# Reshaping a nanobody against a Dyella helix-turn-helix protein

The starting design is a 122-residue nanobody, and its target is a helix-turn-helix protein from Dyella sp. AtDHG13. All structures and binding changes here are computed, and none has been confirmed by measurement.

Target sequence: MQVCIDSQSMDQLNELQVAVKALREAGWTELQIANEVGCNQSTINRVKAGKHAVSYNTGVAILQLVGTPPPTARAEAS

Starting design: QVQLQESGGGLVQAGGSLRLSCAAAGRTDSIEAIGWFRQAPGKEREFVGTMFLDSGRTYYADSVKGRFIISRDNAKNTVYLQMNSLKPEDTAVYYCAATASDEERNTVKQYWGQGTQVTVSS

Numbering is sequential along each chain, not by an antibody scheme.

The nanobody sits across a helical face of the target. In CDR2, S55, R57 and Y59 make polar contacts with target E15, while F52 and Y59 rest on target L63. CDR3 lies along target K21, A22 and E25. Framework residues F37, R45, F47 and W112 meet target Q64, V66 and G67.

Each new design is compared with the working design, the best so far.

## T99F

How does T99F compare with the starting design in affinity?

Prediction: it outperforms it. In CDR3, threonine only grazes target V18, A22 and V66. Phenylalanine settles against V66, and binder Q110 gains a hydrogen bond to the target's A22 backbone. A larger nonpolar side chain probably suits this hydrophobic patch. T99F is carried forward.

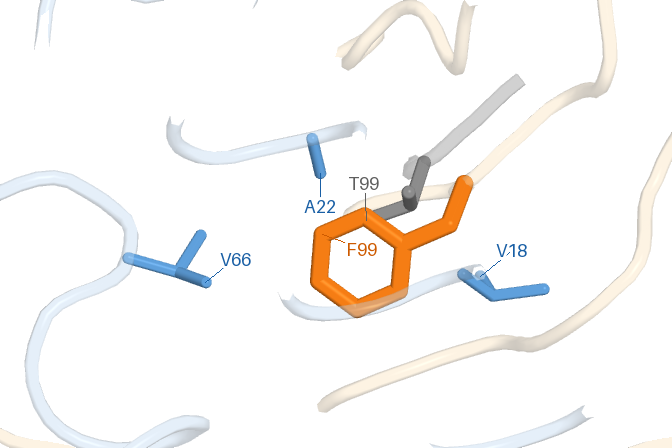
T99F, with the old side chain gray, the new one orange, and target V18, A22 and V66 blue. Each close-up shows one of several predicted models, with close polar atoms joined by dashes; some don't hold up in repeat predictions, and the text doesn't count them.

## D54S

True or false: D54S and the working design bind about equally?

Prediction: false; D54S binds better. Neither side chain at this CDR2 position steadily touches the target, so contacts do not explain the gain. Removing a negative charge may help a loop that faces acidic target E15. D54S is kept.

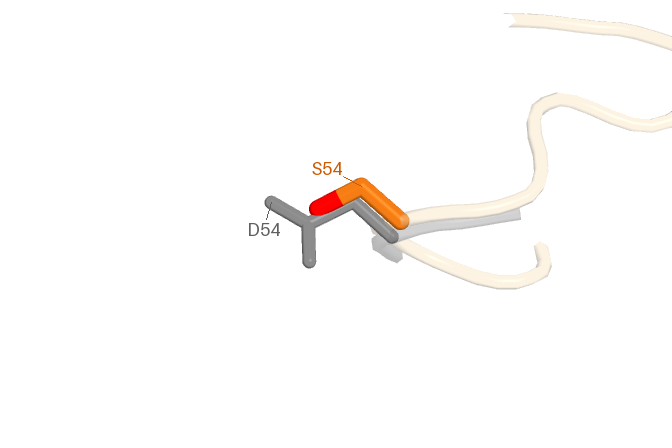
D54S, with no target residue near enough to draw.

## T107N

Would T107N be an upgrade for binding?

Prediction: no, a large downgrade. At this CDR3 position, asparagine hydrogen-bonds to target E25 just as threonine does, and binder S55 gains contact with target D11. Nothing in these contacts accounts for the drop.

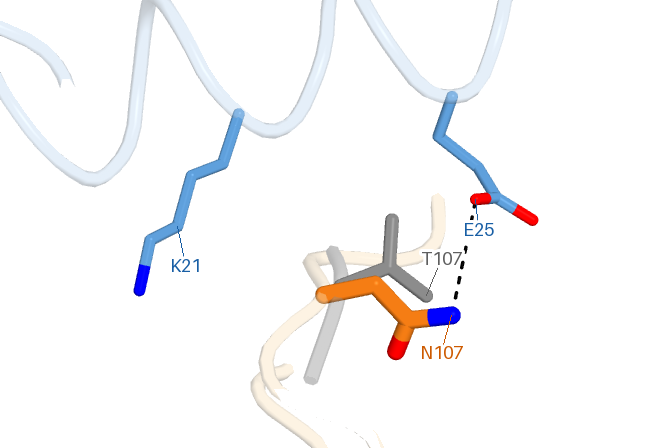
T107N beside target K21 and E25.

## F99L

Should F99L leave binding intact, or change it?

Prediction: change it, for the better. In this comparison, phenylalanine touches target V18, A22 and V66, whereas leucine touches V18, A19 and A22. Binder R45 and Q110 gain hydrogen bonds to the target's G67 backbone, and Q110 meets V66. Q110 gives up its bond to A22, and binder F52 leaves V18.

Leucine may fit the helix surface better than a rigid ring while offering more nonpolar bulk than threonine. The working design now carries D54S+T99L.

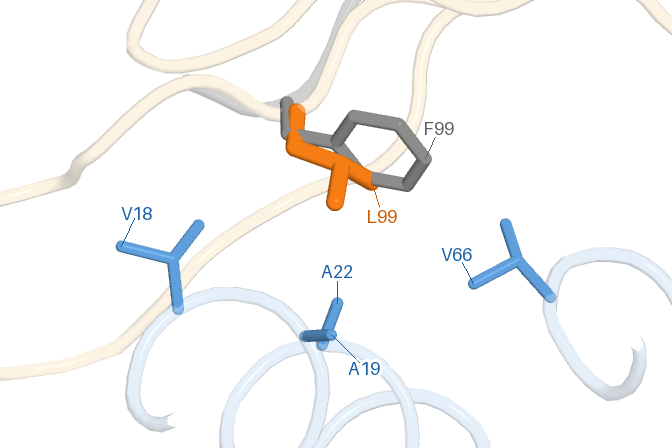
F99L among target V18, A19, A22 and V66.

## S55G

How does S55G compare with the working design?

Prediction: it matches closely. Glycine loses serine's hydrogen bond to target E15 and makes no lasting contact. That bond seems dispensable, perhaps because binder R57 and Y59 also engage E15. Serine stays.

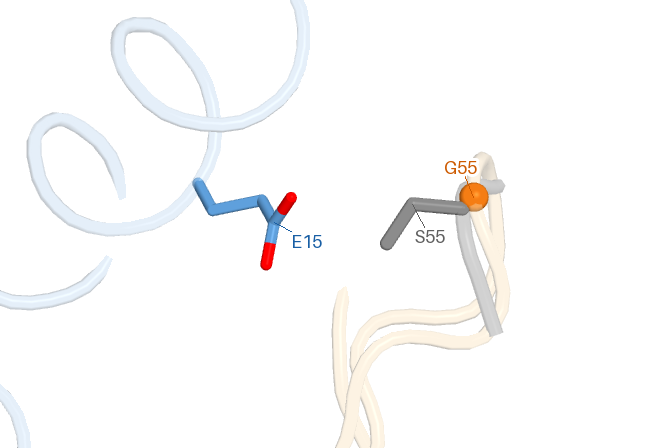
S55G near target E15.

## K109S

True or false: K109S and the working design bind about equally?

Prediction: true. The CDR3 lysine's salt bridge to target E25 disappears, as does binder T107's hydrogen bond to it. Water competes for exposed polar groups, which may explain the small effect. Lysine stays.

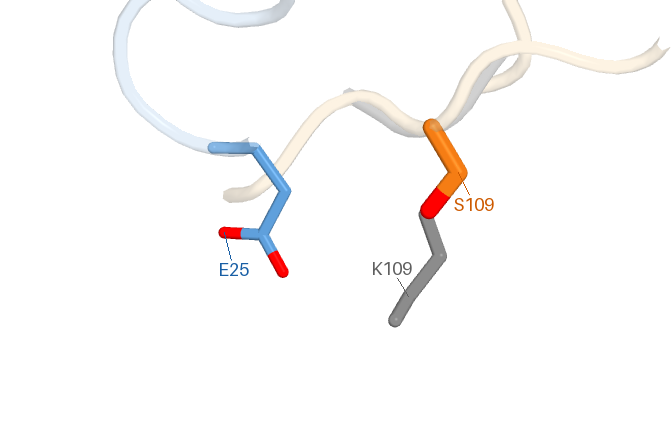
K109S near target E25.

## T107V

Would T107V improve binding?

Prediction: no, more of a wash. Valine still rests against target E25 but lacks threonine's hydrogen-bonding hydroxyl. Since asparagine keeps the bond and fares far worse, shape may matter more here. Threonine stays.

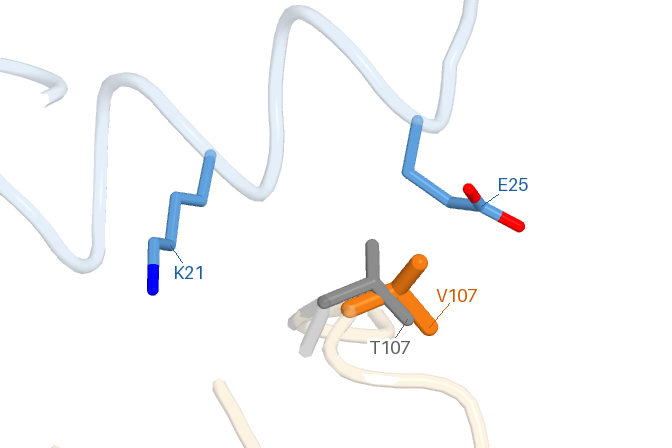
T107V beside target K21 and E25.

## N106E

Should N106E change binding?

Prediction: it leaves binding intact. In CDR3, asparagine hydrogen-bonds to target K21, but glutamate forms no stable contact despite the complementary charge. The backbone of binder R105 bonds to K21 instead, and T107 loses its bond to target E25. The swap is not kept.

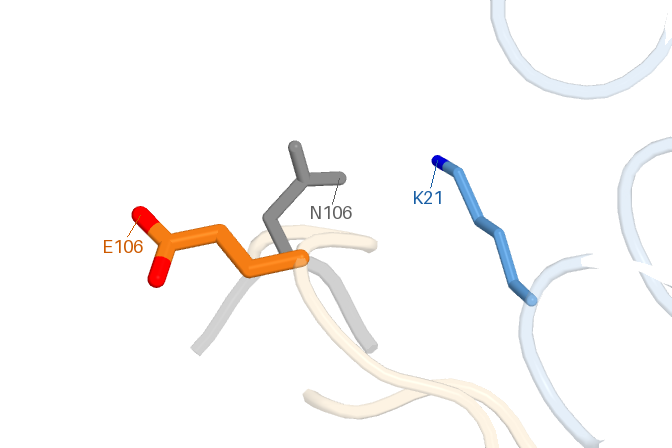
N106E near target K21.

## T107I

How does T107I measure up to the working design?

Prediction: about level. Isoleucine leans on target E25 without threonine's hydrogen bond, and binder K109 loses its salt bridge there. Threonine, valine and isoleucine all branch at the beta carbon, unlike asparagine, so that branching may support the loop's shape. Threonine stays.

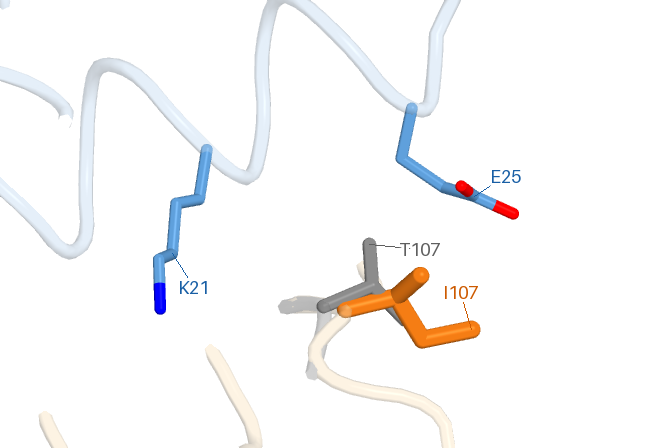
T107I beside target K21 and E25.

## Q110L

True or false: Q110L binds about as well as the working design?

Prediction: true. This CDR3 position keeps touching target V66 but loses its hydrogen bond to the G67 backbone, and binder W112 lifts off both. Leucine's nonpolar surface may offset those losses. Glutamine stays.

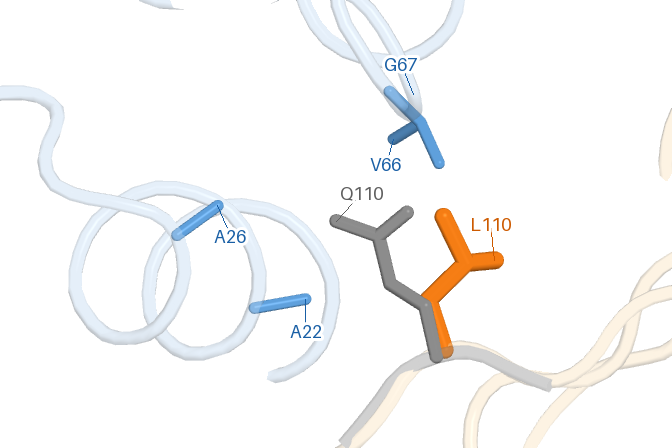
Q110L with target A22, A26, V66 and G67.

## F52W

Would F52W be an upgrade?

Prediction: no, a large downgrade. Phenylalanine rests on target E15, L16 and L63. Tryptophan trades L16 for V18 and A19, and binder S55 reaches target D11. Meanwhile, binder Y59 loses target L16 and G59, and binder L99 loses A19. The larger ring probably crowds its neighbours out of place.

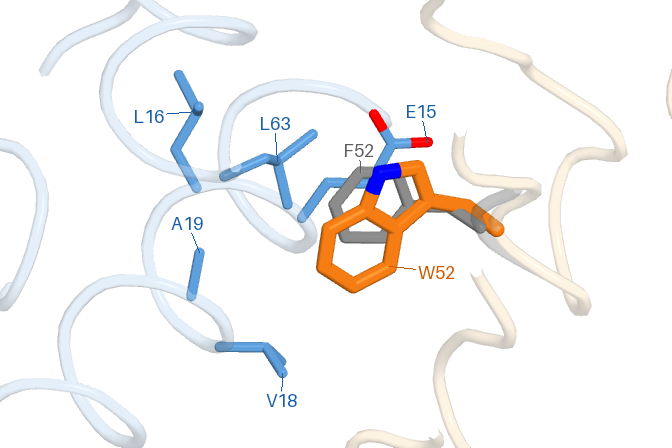
F52W among target E15, L16, V18, A19 and L63.

## N106S

Should N106S leave binding intact?

Prediction: yes, intact. The shorter serine only brushes target K21, where asparagine makes a hydrogen bond, and binder T107's bond to target E25 lapses. As with glutamate, losing this side chain's link to K21 appears to cost little. Asparagine stays.

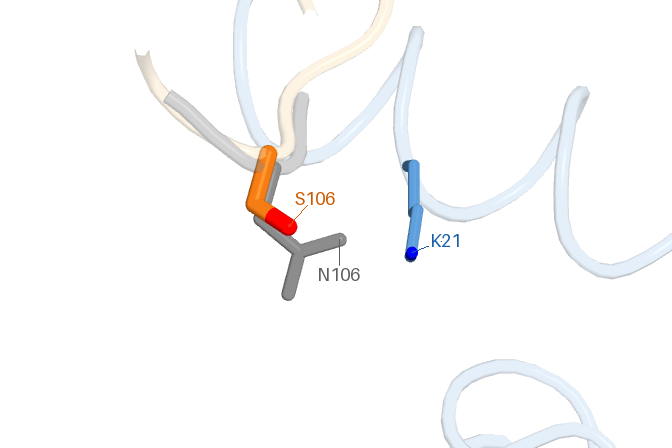
N106S near target K21.

## V108H

How does V108H compare with the working design?

Prediction: it matches closely. The CDR3 valine nestles against target V18, K21 and A22. Histidine gives up V18 but bonds to target E25 through both side chain and backbone. Binder T107 loses its hold on E25, while L99 gains target V66. These changes may cancel out. Valine stays.

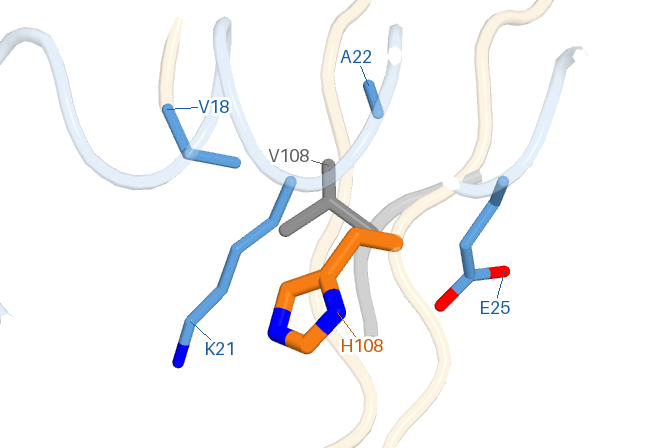
V108H with target V18, K21, A22 and E25.

## V108L

True or false: V108L and the working design bind about equally?

Prediction: false; V108L binds far worse. Leucine touches the same target residues as valine: V18, K21 and A22. Binder T107 loses its bond to target E25, but other designs tolerate that, so the contacts leave the drop unexplained. Size alone is an unlikely cause, given the result with histidine.

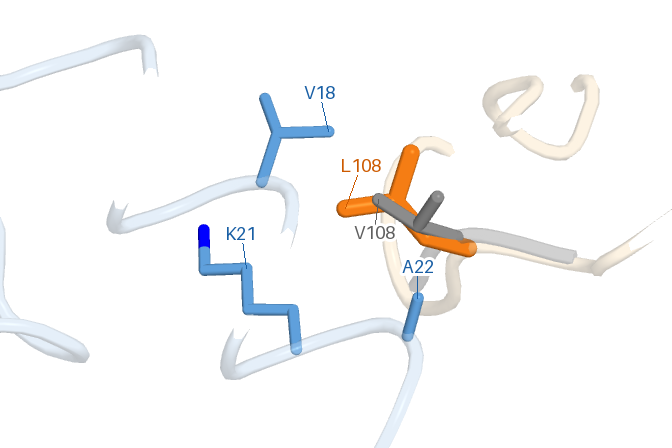
V108L with target V18, K21 and A22.

## R57S

Would R57S improve binding?

Prediction: no, a downgrade. Arginine lies along target Q12 and E15 and forms a salt bridge with E15. Serine offers only a hydrogen bond to E15, and binder Y59 loses target L16. Arginine's charge and long reach probably both suit this acidic spot.

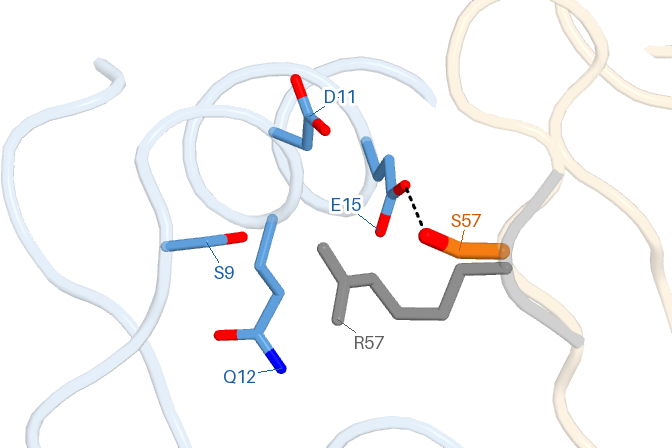
R57S near target S9, D11, Q12 and E15.

## T58S

Should T58S change binding?

Prediction: it leaves binding intact. Either residue at this CDR2 position merely skims target Y56, so threonine's extra methyl group seems to contribute little. Threonine stays.

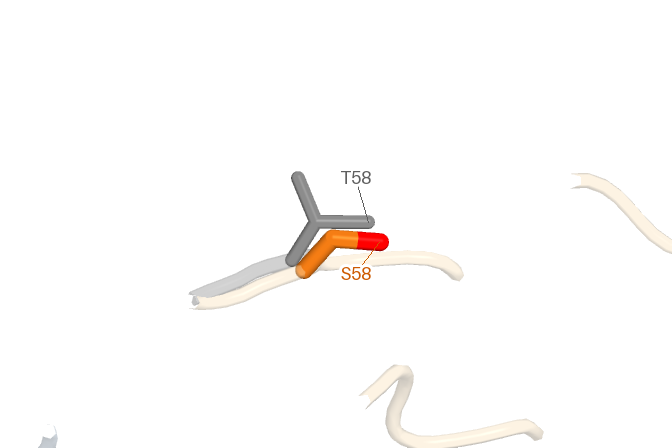
T58S, with no target residue near enough to draw.

## Y59H

How does Y59H compare with the working design?

Prediction: it falls far short. Tyrosine hydrogen-bonds to target E15 and covers target L16, Y56, G59, V60 and L63. Histidine keeps the bond but covers only L63. Binder F47 loses target V60 and L63, and binder T50 loses L63.

New contacts from binder F37, F52 and R57, to target G67, V18 and D11 respectively, do not compensate. The smaller, more polar ring probably leaves this patch poorly filled.

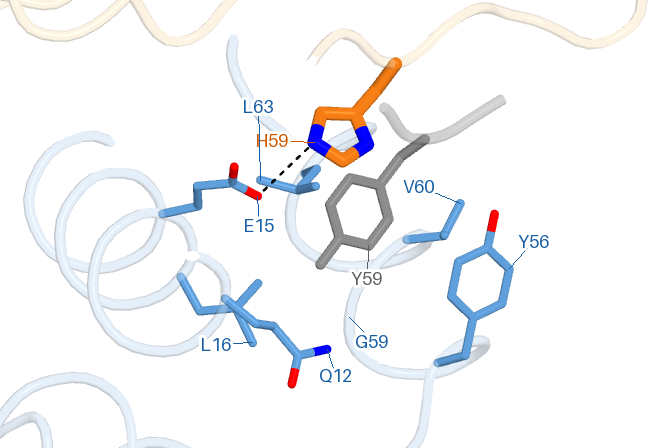
Y59H with target E15, L16, Y56, G59, V60 and L63.

## S55Y

True or false: S55Y binds about as well as the working design?

Prediction: true. Tyrosine exchanges serine's hydrogen bond to target E15 for contact with target D11. With glycine also tolerated, this position appears permissive. Serine stays.

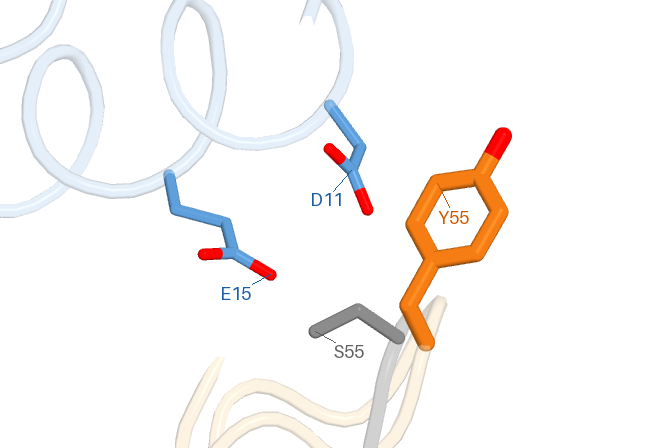
S55Y near target D11 and E15.

## Y59G

Would Y59G be an upgrade?

Prediction: no, a large downgrade. Glycine gives up tyrosine's bond to target E15 and all its packing. Binder F47 and T50 lose the same contacts as with histidine, though S55 gains target D11. Both swaps suggest that tyrosine covers the hydrophobic patch and helps seat its neighbours.

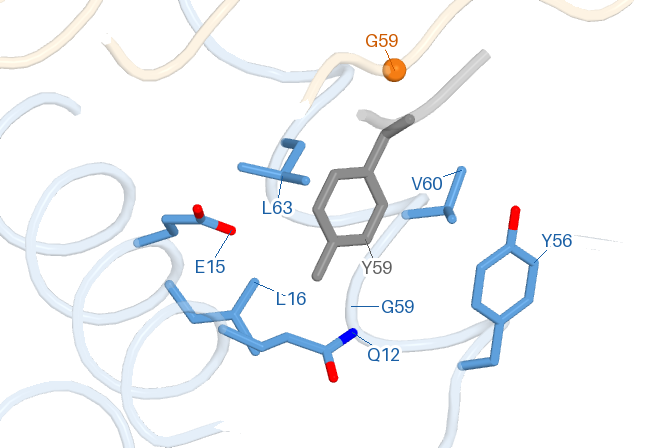
Y59G with target E15, L16, Y56, G59, V60 and L63.

## The resulting design

The best design is D54S+T99L, with position 99 passing through phenylalanine on the way. It is predicted to bind far better than the start, and its interface is modelled with confidence.

Final sequence: QVQLQESGGGLVQAGGSLRLSCAAAGRTDSIEAIGWFRQAPGKEREFVGTMFLSSGRTYYADSVKGRFIISRDNAKNTVYLQMNSLKPEDTAVYYCAALASDEERNTVKQYWGQGTQVTVSS

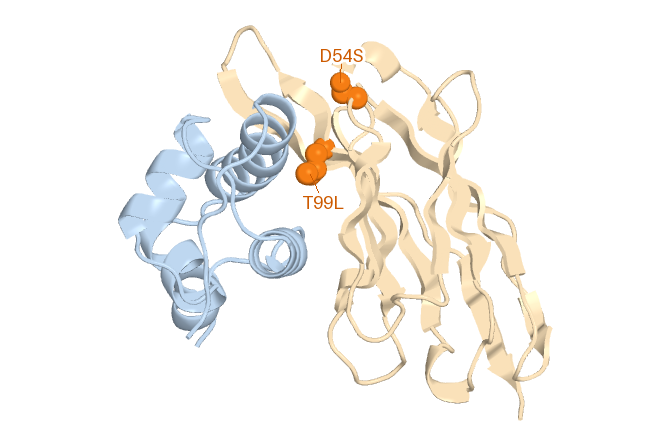
The final complex, with the target pale blue, the binder pale orange, and the side chains changed by D54S+T99L as orange spheres.

## What this target wants

The predictions favor well-fitted nonpolar side chains on the target's helices. Binder Y59 and F52 cover the patch around target L16 and L63, with F47 and T50 alongside. At binder position 99, against target V18, A19 and A22, leucine is preferred to phenylalanine, and phenylalanine to threonine.

They also favor arginine at binder position 57, facing target E15, and serine over aspartate at 54. Position 107 appears to need a beta-branched residue, and 108 accepts valine or histidine. The polar contacts of binder S55, N106, K109 and Q110 look individually replaceable, and position 58 tolerates serine.

The predictions argue against shrinking binder Y59 or R57, enlarging F52 to tryptophan, and placing asparagine at 107 or leucine at 108. Keeping a hydrogen bond, or touching the same target residues, does not ensure that predicted affinity holds.